# A nanobody against methylated-DNA--[protein]-cysteine S-methyltransferase

The surface this nanobody covers is mainly a strand near the target's N-terminus and the helix lying beside it. The target is methylated-DNA--[protein]-cysteine S-methyltransferase from Alcaligenaceae. All structures and effects on binding described here are computed, not measured.

Target sequence: MHLDYDFLSSKLGLILLATQHNTLCWLSLGEDKTVLLDELQQQYPRAVLQQNSLLNPIYAQALQQYFADATIPASLPLAPLGTPWQQRIWQELRKIPSGQHLSYSGLAERCGKPKAARAAASACAQNPISLFIPCHRIIAKSGALGGYRWGLDKKQWLLNWEKKDRA

Starting nanobody: EVQLVESGGGLVQPGGSLRLSCAASGRSFSTYIIGWFRQAPGKGRELVASIYPNGMLTYYPDSVEGRFTISRDNAKRMVYLQMNSLRAEDTAVYYCAAGSSGTPIERYYYWGQGTQVTVSS

The two are predicted to dock like this:
Amino acid sequence: MHLDYDFLSSKLGLILLATQHNTLCWLSLGEDKTVLLDELQQQYPRAVLQQNSLLNPIYAQALQQYFADATIPASLPLAPLGTPWQQRIWQELRKIPSGQHLSYSGLAERCGKPKAARAAASACAQNPISLFIPCHRIIAKSGALGGYRWGLDKKQWLLNWEKKDRA
Amino acid sequence: EVQLVESGGGLVQPGGSLRLSCAASGRSFSTYIIGWFRQAPGKGRELVASIYPNGMLTYYPDSVEGRFTISRDNAKRMVYLQMNSLRAEDTAVYYCAAGSSGTPIERYYYWGQGTQVTVSS
């Protein structure tokens, strides 16, 4: 298995993007390239990782769109690796509009398993494509942020950013 | 179509800093990705920084990451390269370029004339 990757710098720190067959399968956030690459390699332990500055440009363009108006193209091709349950959760996450949110139990209900809030939370925690699969839009009914794989400061920033467009 | 003029080059000691400026004129500056390239004597041009149109995404190769910072002011039609912790190997002519993709040199269509940076004690 062969993955192309590259880095961008942003207000959220470093962004690691990885594609397989020119389709995005990984997007992570962090401050250290070695840590980010180690996490990618752990997800794909047999993959050959190659840095490629010619990575498919639609994903950088989609990031530019997000940092301009807080929207993510609905038709952006994504290939996250996961179980059928994880795929269902991630598909429902993509339907949550910018500036809106659900609870974990609300997400589980939309996926047809209303008693599976803990399993939904686990699938959110294992989201391989941050931002474009917007797991940051899941918060507790109380308004508490809960968790976010890349840190609560980044989750708060994203939520605040999405509310500024009066949507 | 855009015209680019670099300024701010000069002689600096190792460990020193310089700020390069790129003034743009012509149409559609705010829609281009802007890159800074450098060319040392006898070498090809290499990308040292690029910045996407809204200024919120940037790219740096490993050789300059942490030392160079690119920024842009679309209202003033300016792009800047702050160069810190300069080394002798940073000695080159620096070019500002405008294009449609962040890294490949062949996707940069408009080029300035360059400004010399010399790092010498």

Numbering runs sequentially along each chain, without an antibody scheme. At the outset, the binder's CDR2 loop spans strand and helix, CDR3 touches target Ser53 and Leu54, and framework residues Asp62 and Glu65 form salt bridges with target Lys33. Substitutions are always in the binder, and each mutant is compared with its parent, the best design so far.

## CDR2 across the strand and helix

Is Met56Asp, in CDR2, predicted to be affinity-enhancing, affinity-reducing or affinity-neutral?

Result: Affinity-reducing in the model. Met56 rests against target Lys11 and Phe67, whereas the mutant cannot be placed reliably. Despite the nearby lysine, a short, charged side chain probably replaces methionine poorly beside an aromatic ring.

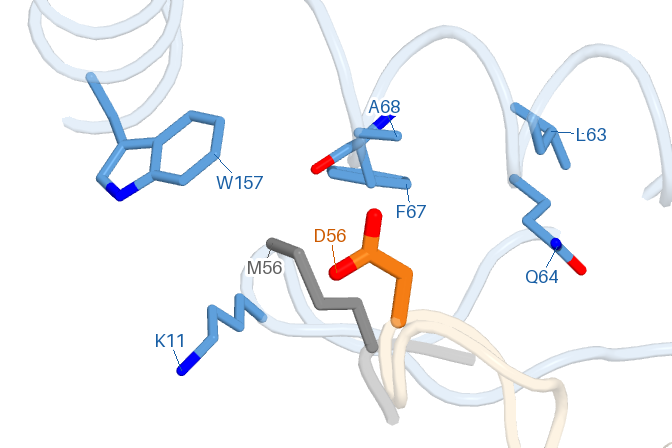
Met56Asp overlaid on the parent's pose near target Lys11 and Phe67, with the old side chain gray, the new one orange and target residues blue. Each close-up shows one of several predicted models, with close polar atoms joined by dashes; the text goes by what most predictions agree on, which may be fewer bonds.

Does Thr58Ser, in CDR2, enhance predicted binding?

Result: Yes, it does, and the mutant becomes the parent. Both residues make a backbone-to-backbone hydrogen bond with target Ser9. Elsewhere, binder Met56 now reaches target Trp161, and binder Tyr60 meets Ser9. Removing threonine's methyl group may let the loop settle closer.

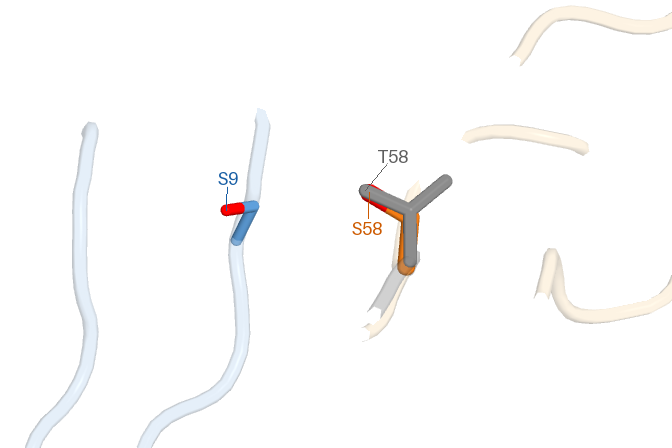
Thr58Ser beside target Ser9.

Only mutants expected to bind better are worth making. Does Tyr52Ile, in CDR2, qualify?

Result: It qualifies; predicted binding goes up, and the substitution is kept. Tyrosine lies against target Ala60 and Gln64, isoleucine against Gln64 and Phe67. Binder Met56 gains a backbone hydrogen bond with target Lys11, binder Leu57 reaches target Ser10, and binder Tyr59 trades packing on target Leu8 for a hydrogen bond to Asp6.

In CDR3, Thr103 loses its hydrogen bond to target Ser53 and Pro104 leaves target Leu54. The smaller hydrophobic side chain seems to seat CDR2 well enough to outweigh those losses.

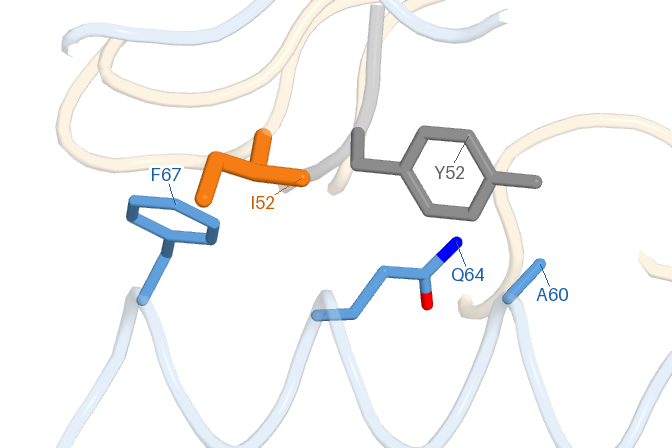
Tyr52Ile with target Ala60, Gln64 and Phe67.

True or false: relative to the parent, Ser58Pro is predicted to favor binding.

Result: False; it is predicted to disfavor binding strongly. Ser58 pairs its backbone with target Ser9, while the mutant has no dependable pose. Proline lacks an amide hydrogen and constrains the chain, so it probably disrupts that pairing.

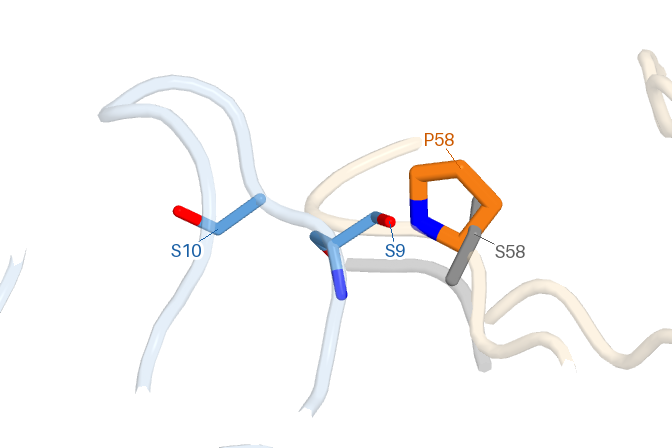
Ser58Pro overlaid on the parent's pose near target Ser9 and Ser10.

## CDR3 and its neighboring loops

How would you categorise the predicted effect of Ser101Arg, in CDR3?

Result: Affinity-neutral in the model, so the parent stays. Serine grazes target Gln61 and Gln64. Arginine is long enough to lie against Gln61, but the added contact brings no evident benefit.

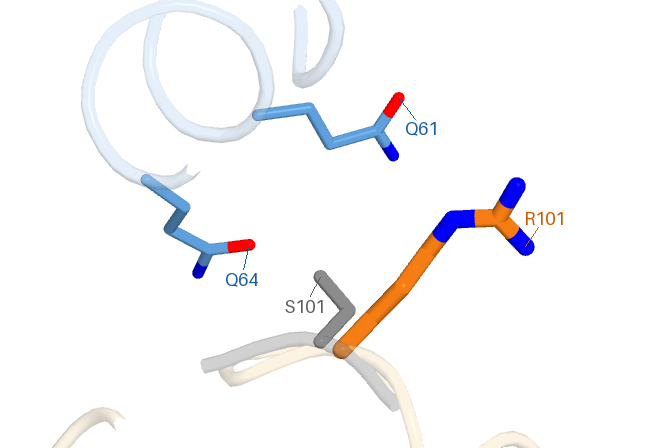
Ser101Arg near target Gln61 and Gln64.

Does combining Ile33Arg in CDR1, Ile52Ala in CDR2 and Gly102Ala in CDR3 enhance predicted binding?

Result: No, it reduces it sharply. In the parent, Ile52 contacts target Gln64 and Phe67, while binder Ile33 and Gly102 only brush Gln64. No convincing complex emerges for the mutant. Lost packing at 52 or a bulky charge at 33 could be responsible, but the effects cannot be separated.

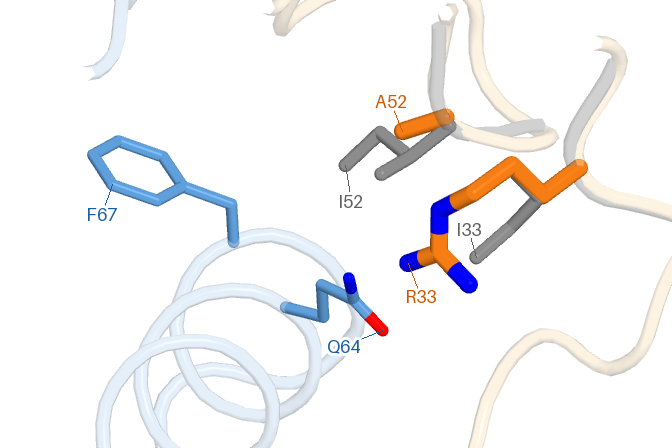
Ile33Arg and Ile52Ala overlaid on the parent's pose near target Gln64 and Phe67.

Does Ser101Asn earn a place in a budget reserved for predicted improvements?

Result: It doesn't; computed binding is essentially flat. Like serine, asparagine only skims target Gln61 and Gln64. Together with the arginine mutant, this suggests a tolerant position at the interface's edge.

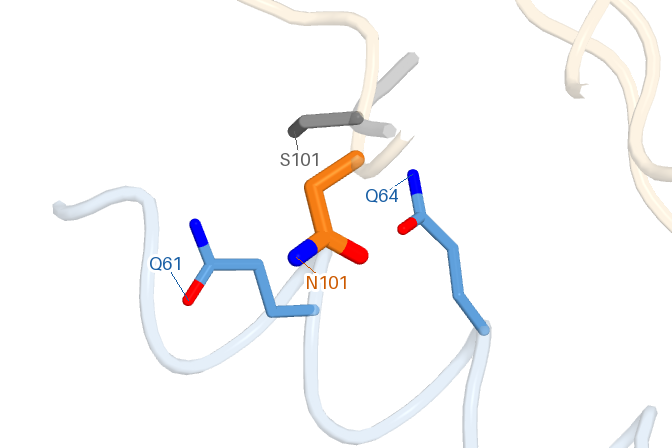
Ser101Asn near target Gln61 and Gln64.

True or false: Met56Leu and Tyr59Ala in CDR2, together with Arg107Tyr in CDR3, are expected to favor binding.

Result: False; predicted binding falls steeply. The parent's Met56 nestles against target Phe67, Trp157 and Trp161, its Tyr59 engages target Asp6 and Phe7, and its Arg107 has no lasting contact. The mutant's placement is uncertain. Branched leucine may fit the aromatic cluster poorly, and alanine removes tyrosine's ring and hydroxyl, but no single substitution can be blamed.

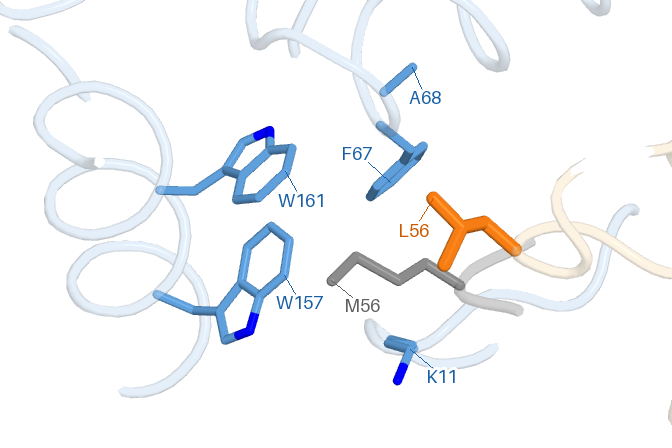
Met56Leu with target Phe67, Trp157 and Trp161.

## Side chains along CDR2

Would you class Tyr59Ser as raising, lowering or preserving predicted affinity?

Result: Affinity-reducing in the model. Tyrosine hydrogen-bonds to target Asp6 and lies over Asp6 and Phe7, whereas serine merely grazes Leu8. Serine keeps a hydroxyl but apparently lacks the reach and surface that the ring supplies.

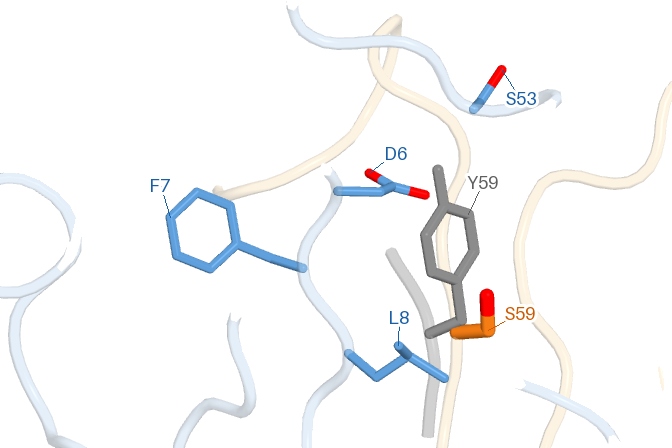
Tyr59Ser near target Asp6, Phe7 and Leu8.

Is Leu57Val predicted to enhance binding?

Result: No, the prediction is a large reduction. Leu57 sits between target Leu8 and Ser10 on the strand and Leu63, Gln64 and Phe67 on the helix. With valine, the model finds no trustworthy pose. Although hydrophobic, valine is probably too short to fill this pocket.

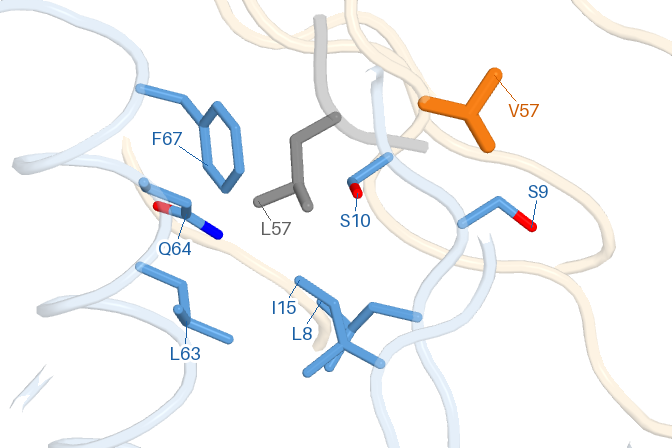
Leu57Val overlaid on the parent's pose among target Leu8, Ser10, Leu63, Gln64 and Phe67.

If only predicted gains count, does the combination of Ile52Thr, Ser58Lys and Arg107Gly qualify?

Result: It doesn't; predicted binding goes far down. The parent's Ile52 touches target Gln64 and Phe67, its Ser58 pairs with target Ser9, and its Arg107 makes no consistent contact. The mutant's pose is unresolved. Polarity at 52, bulk at 58 or added CDR3 flexibility could each contribute.

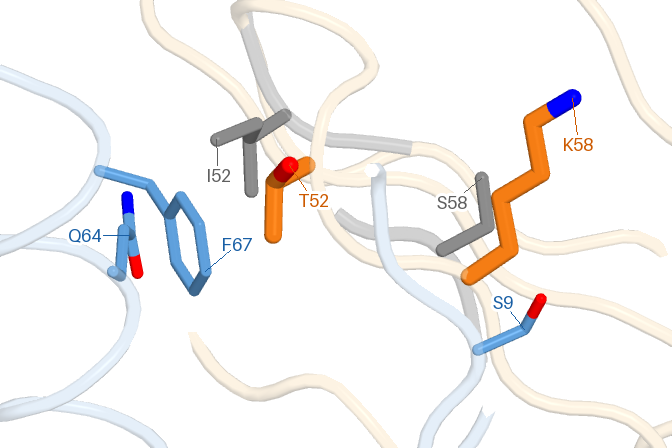
Ser58Lys and Ile52Thr near target Ser9, Gln64 and Phe67.

True or false: Met56Ala would favor binding in the model.

Result: False; the model strongly disfavors it. Met56 bonds through its backbone to target Lys11 and extends its side chain to Phe67, Trp157 and Trp161. The mutant has no reliable pose, although alanine could make the same backbone bond. As with aspartate, losing the long nonpolar side chain is the likely cause.

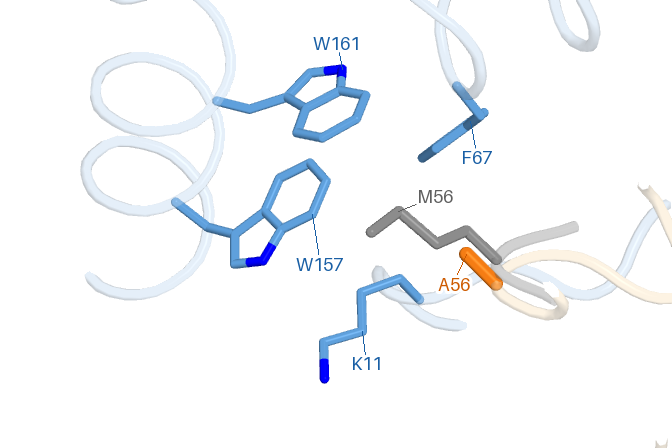
Met56Ala overlaid on the parent's pose near target Lys11, Phe67, Trp157 and Trp161.

Is Asn54Gln expected to be affinity-enhancing, affinity-reducing or affinity-neutral?

Result: Strongly affinity-reducing, by prediction. In this parent, Asn54 hydrogen-bonds to the backbone of target Phe67; the mutant cannot be positioned with confidence. Glutamine keeps the amide, but its extra methylene may put that group out of register.

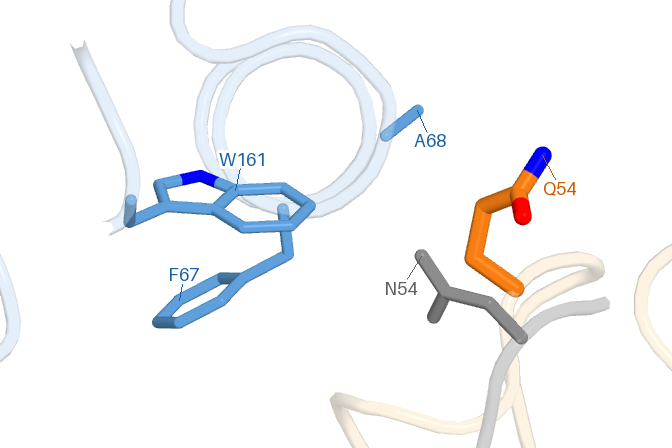
Asn54Gln near target Phe67, Ala68 and Trp161.

Does Asn54Val improve modelled binding?

Result: No, modelled binding is much weaker, again without a credible pose. Valine's side chain cannot hydrogen-bond to the backbone of target Phe67. The two mutants suggest that both asparagine's length and its polarity matter.

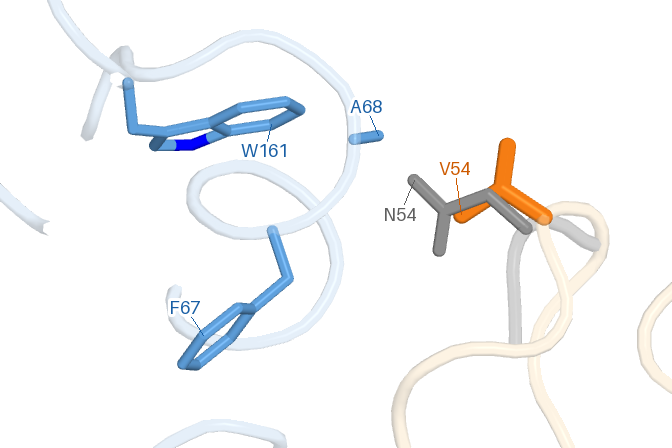
Asn54Val overlaid on the parent's pose near target Phe67, Ala68 and Trp161.

## Around target Gln64

Would Ser100Thr, in CDR3, pass a screen for improved predicted binding?

Result: It would; predicted binding rises, and this mutant becomes the parent. Serine and threonine both make only glancing contact with target Gln64, so the contacts do not explain the gain.

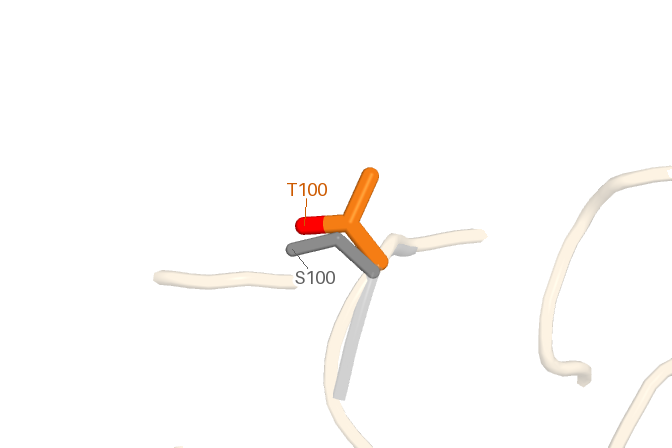
Ser100Thr, with no target residue close enough to be drawn.

True or false: Leu57Gln, in CDR2, is predicted to bind better than the parent.

Result: False; it is predicted to bind far worse. Leucine fills the pocket lined by target Leu8, Ser10, Leu63, Gln64 and Phe67, while the mutant finds no settled pose. Glutamine has enough length but would bury a polar amide. Read alongside valine, this suggests the pocket needs both reach and hydrophobicity.

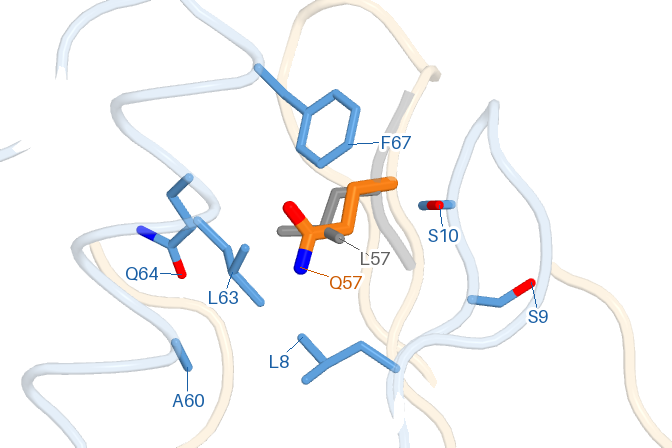
Leu57Gln overlaid on the parent's pose among target Leu8, Leu63, Gln64 and Phe67.

Which category fits the predicted effect of Ile33Val and Ile34Met in CDR1, combined with Gly102Ala in CDR3?

Result: Affinity-enhancing in the model, and all three are kept. Their own contacts hardly change: binder position 33 still brushes target Gln64, 34 has no persistent contact, and 102 keeps the backbone hydrogen bond to Gln64 seen in this parent.

Elsewhere, binder Thr100 gains a backbone hydrogen bond to Gln64, binder Ser101 bonds to target Gln61, and binder Tyr59 regains target Leu8. The loops may be better seated, though no substitution can be credited individually.

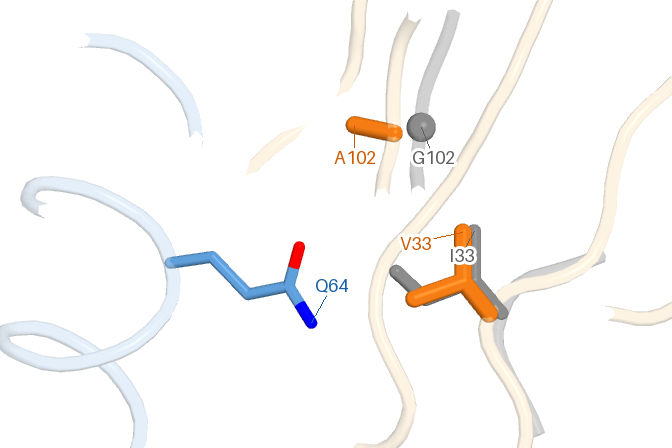
Gly102Ala and Ile33Val near target Gln64.

## The assembled interface

The best design overall carries Ile33Val, Ile34Met, Tyr52Ile, Thr58Ser, Ser100Thr and Gly102Ala. It is predicted to bind far better than the starting nanobody, with a confidently modelled interface.

Final nanobody: EVQLVESGGGLVQPGGSLRLSCAASGRSFSTYVMGWFRQAPGKGRELVASIIPNGMLSYYPDSVEGRFTISRDNAKRMVYLQMNSLRAEDTAVYYCAAGTSATPIERYYYWGQGTQVTVSS

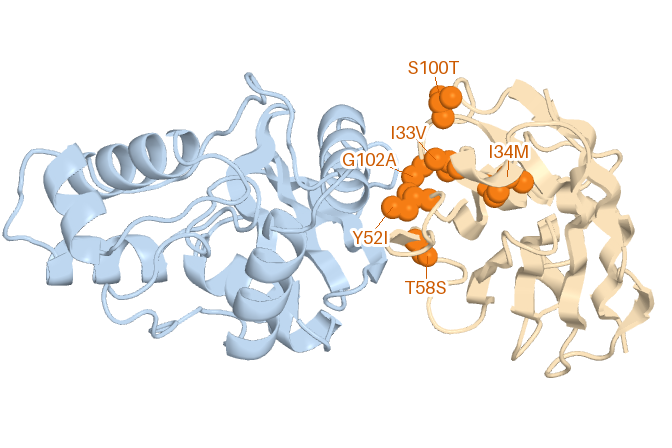
The final complex, with the target pale blue, the binder pale orange and side chains that differ from the start as orange spheres.

## What this target wants

The predictions favor an interface carried by CDR2, with hydrophobic side chains gathered around target Phe67. These are isoleucine at binder position 52, leucine at 57 between strand and helix, and methionine at 56 reaching target Trp157 and Trp161. Beside them, the model prefers asparagine at 54 for the Phe67 backbone, serine at 58 pairing with target Ser9, and tyrosine at 59 reaching target Asp6.

In support, binder Asp62 and Glu65 retain their salt bridges to target Lys33, though neither is varied here. CDR3 adds hydrogen bonds to target Gln61 and Gln64, with threonine favored at binder position 100 and some freedom at 101. Binder Val33, Met34 and Ala102 are supported only as a set.

The predictions argue against shortening binder side chains 56, 57 or 59, putting aspartate at 56 or glutamine at 57, placing proline at 58, or replacing Asn54 with a longer or nonpolar residue.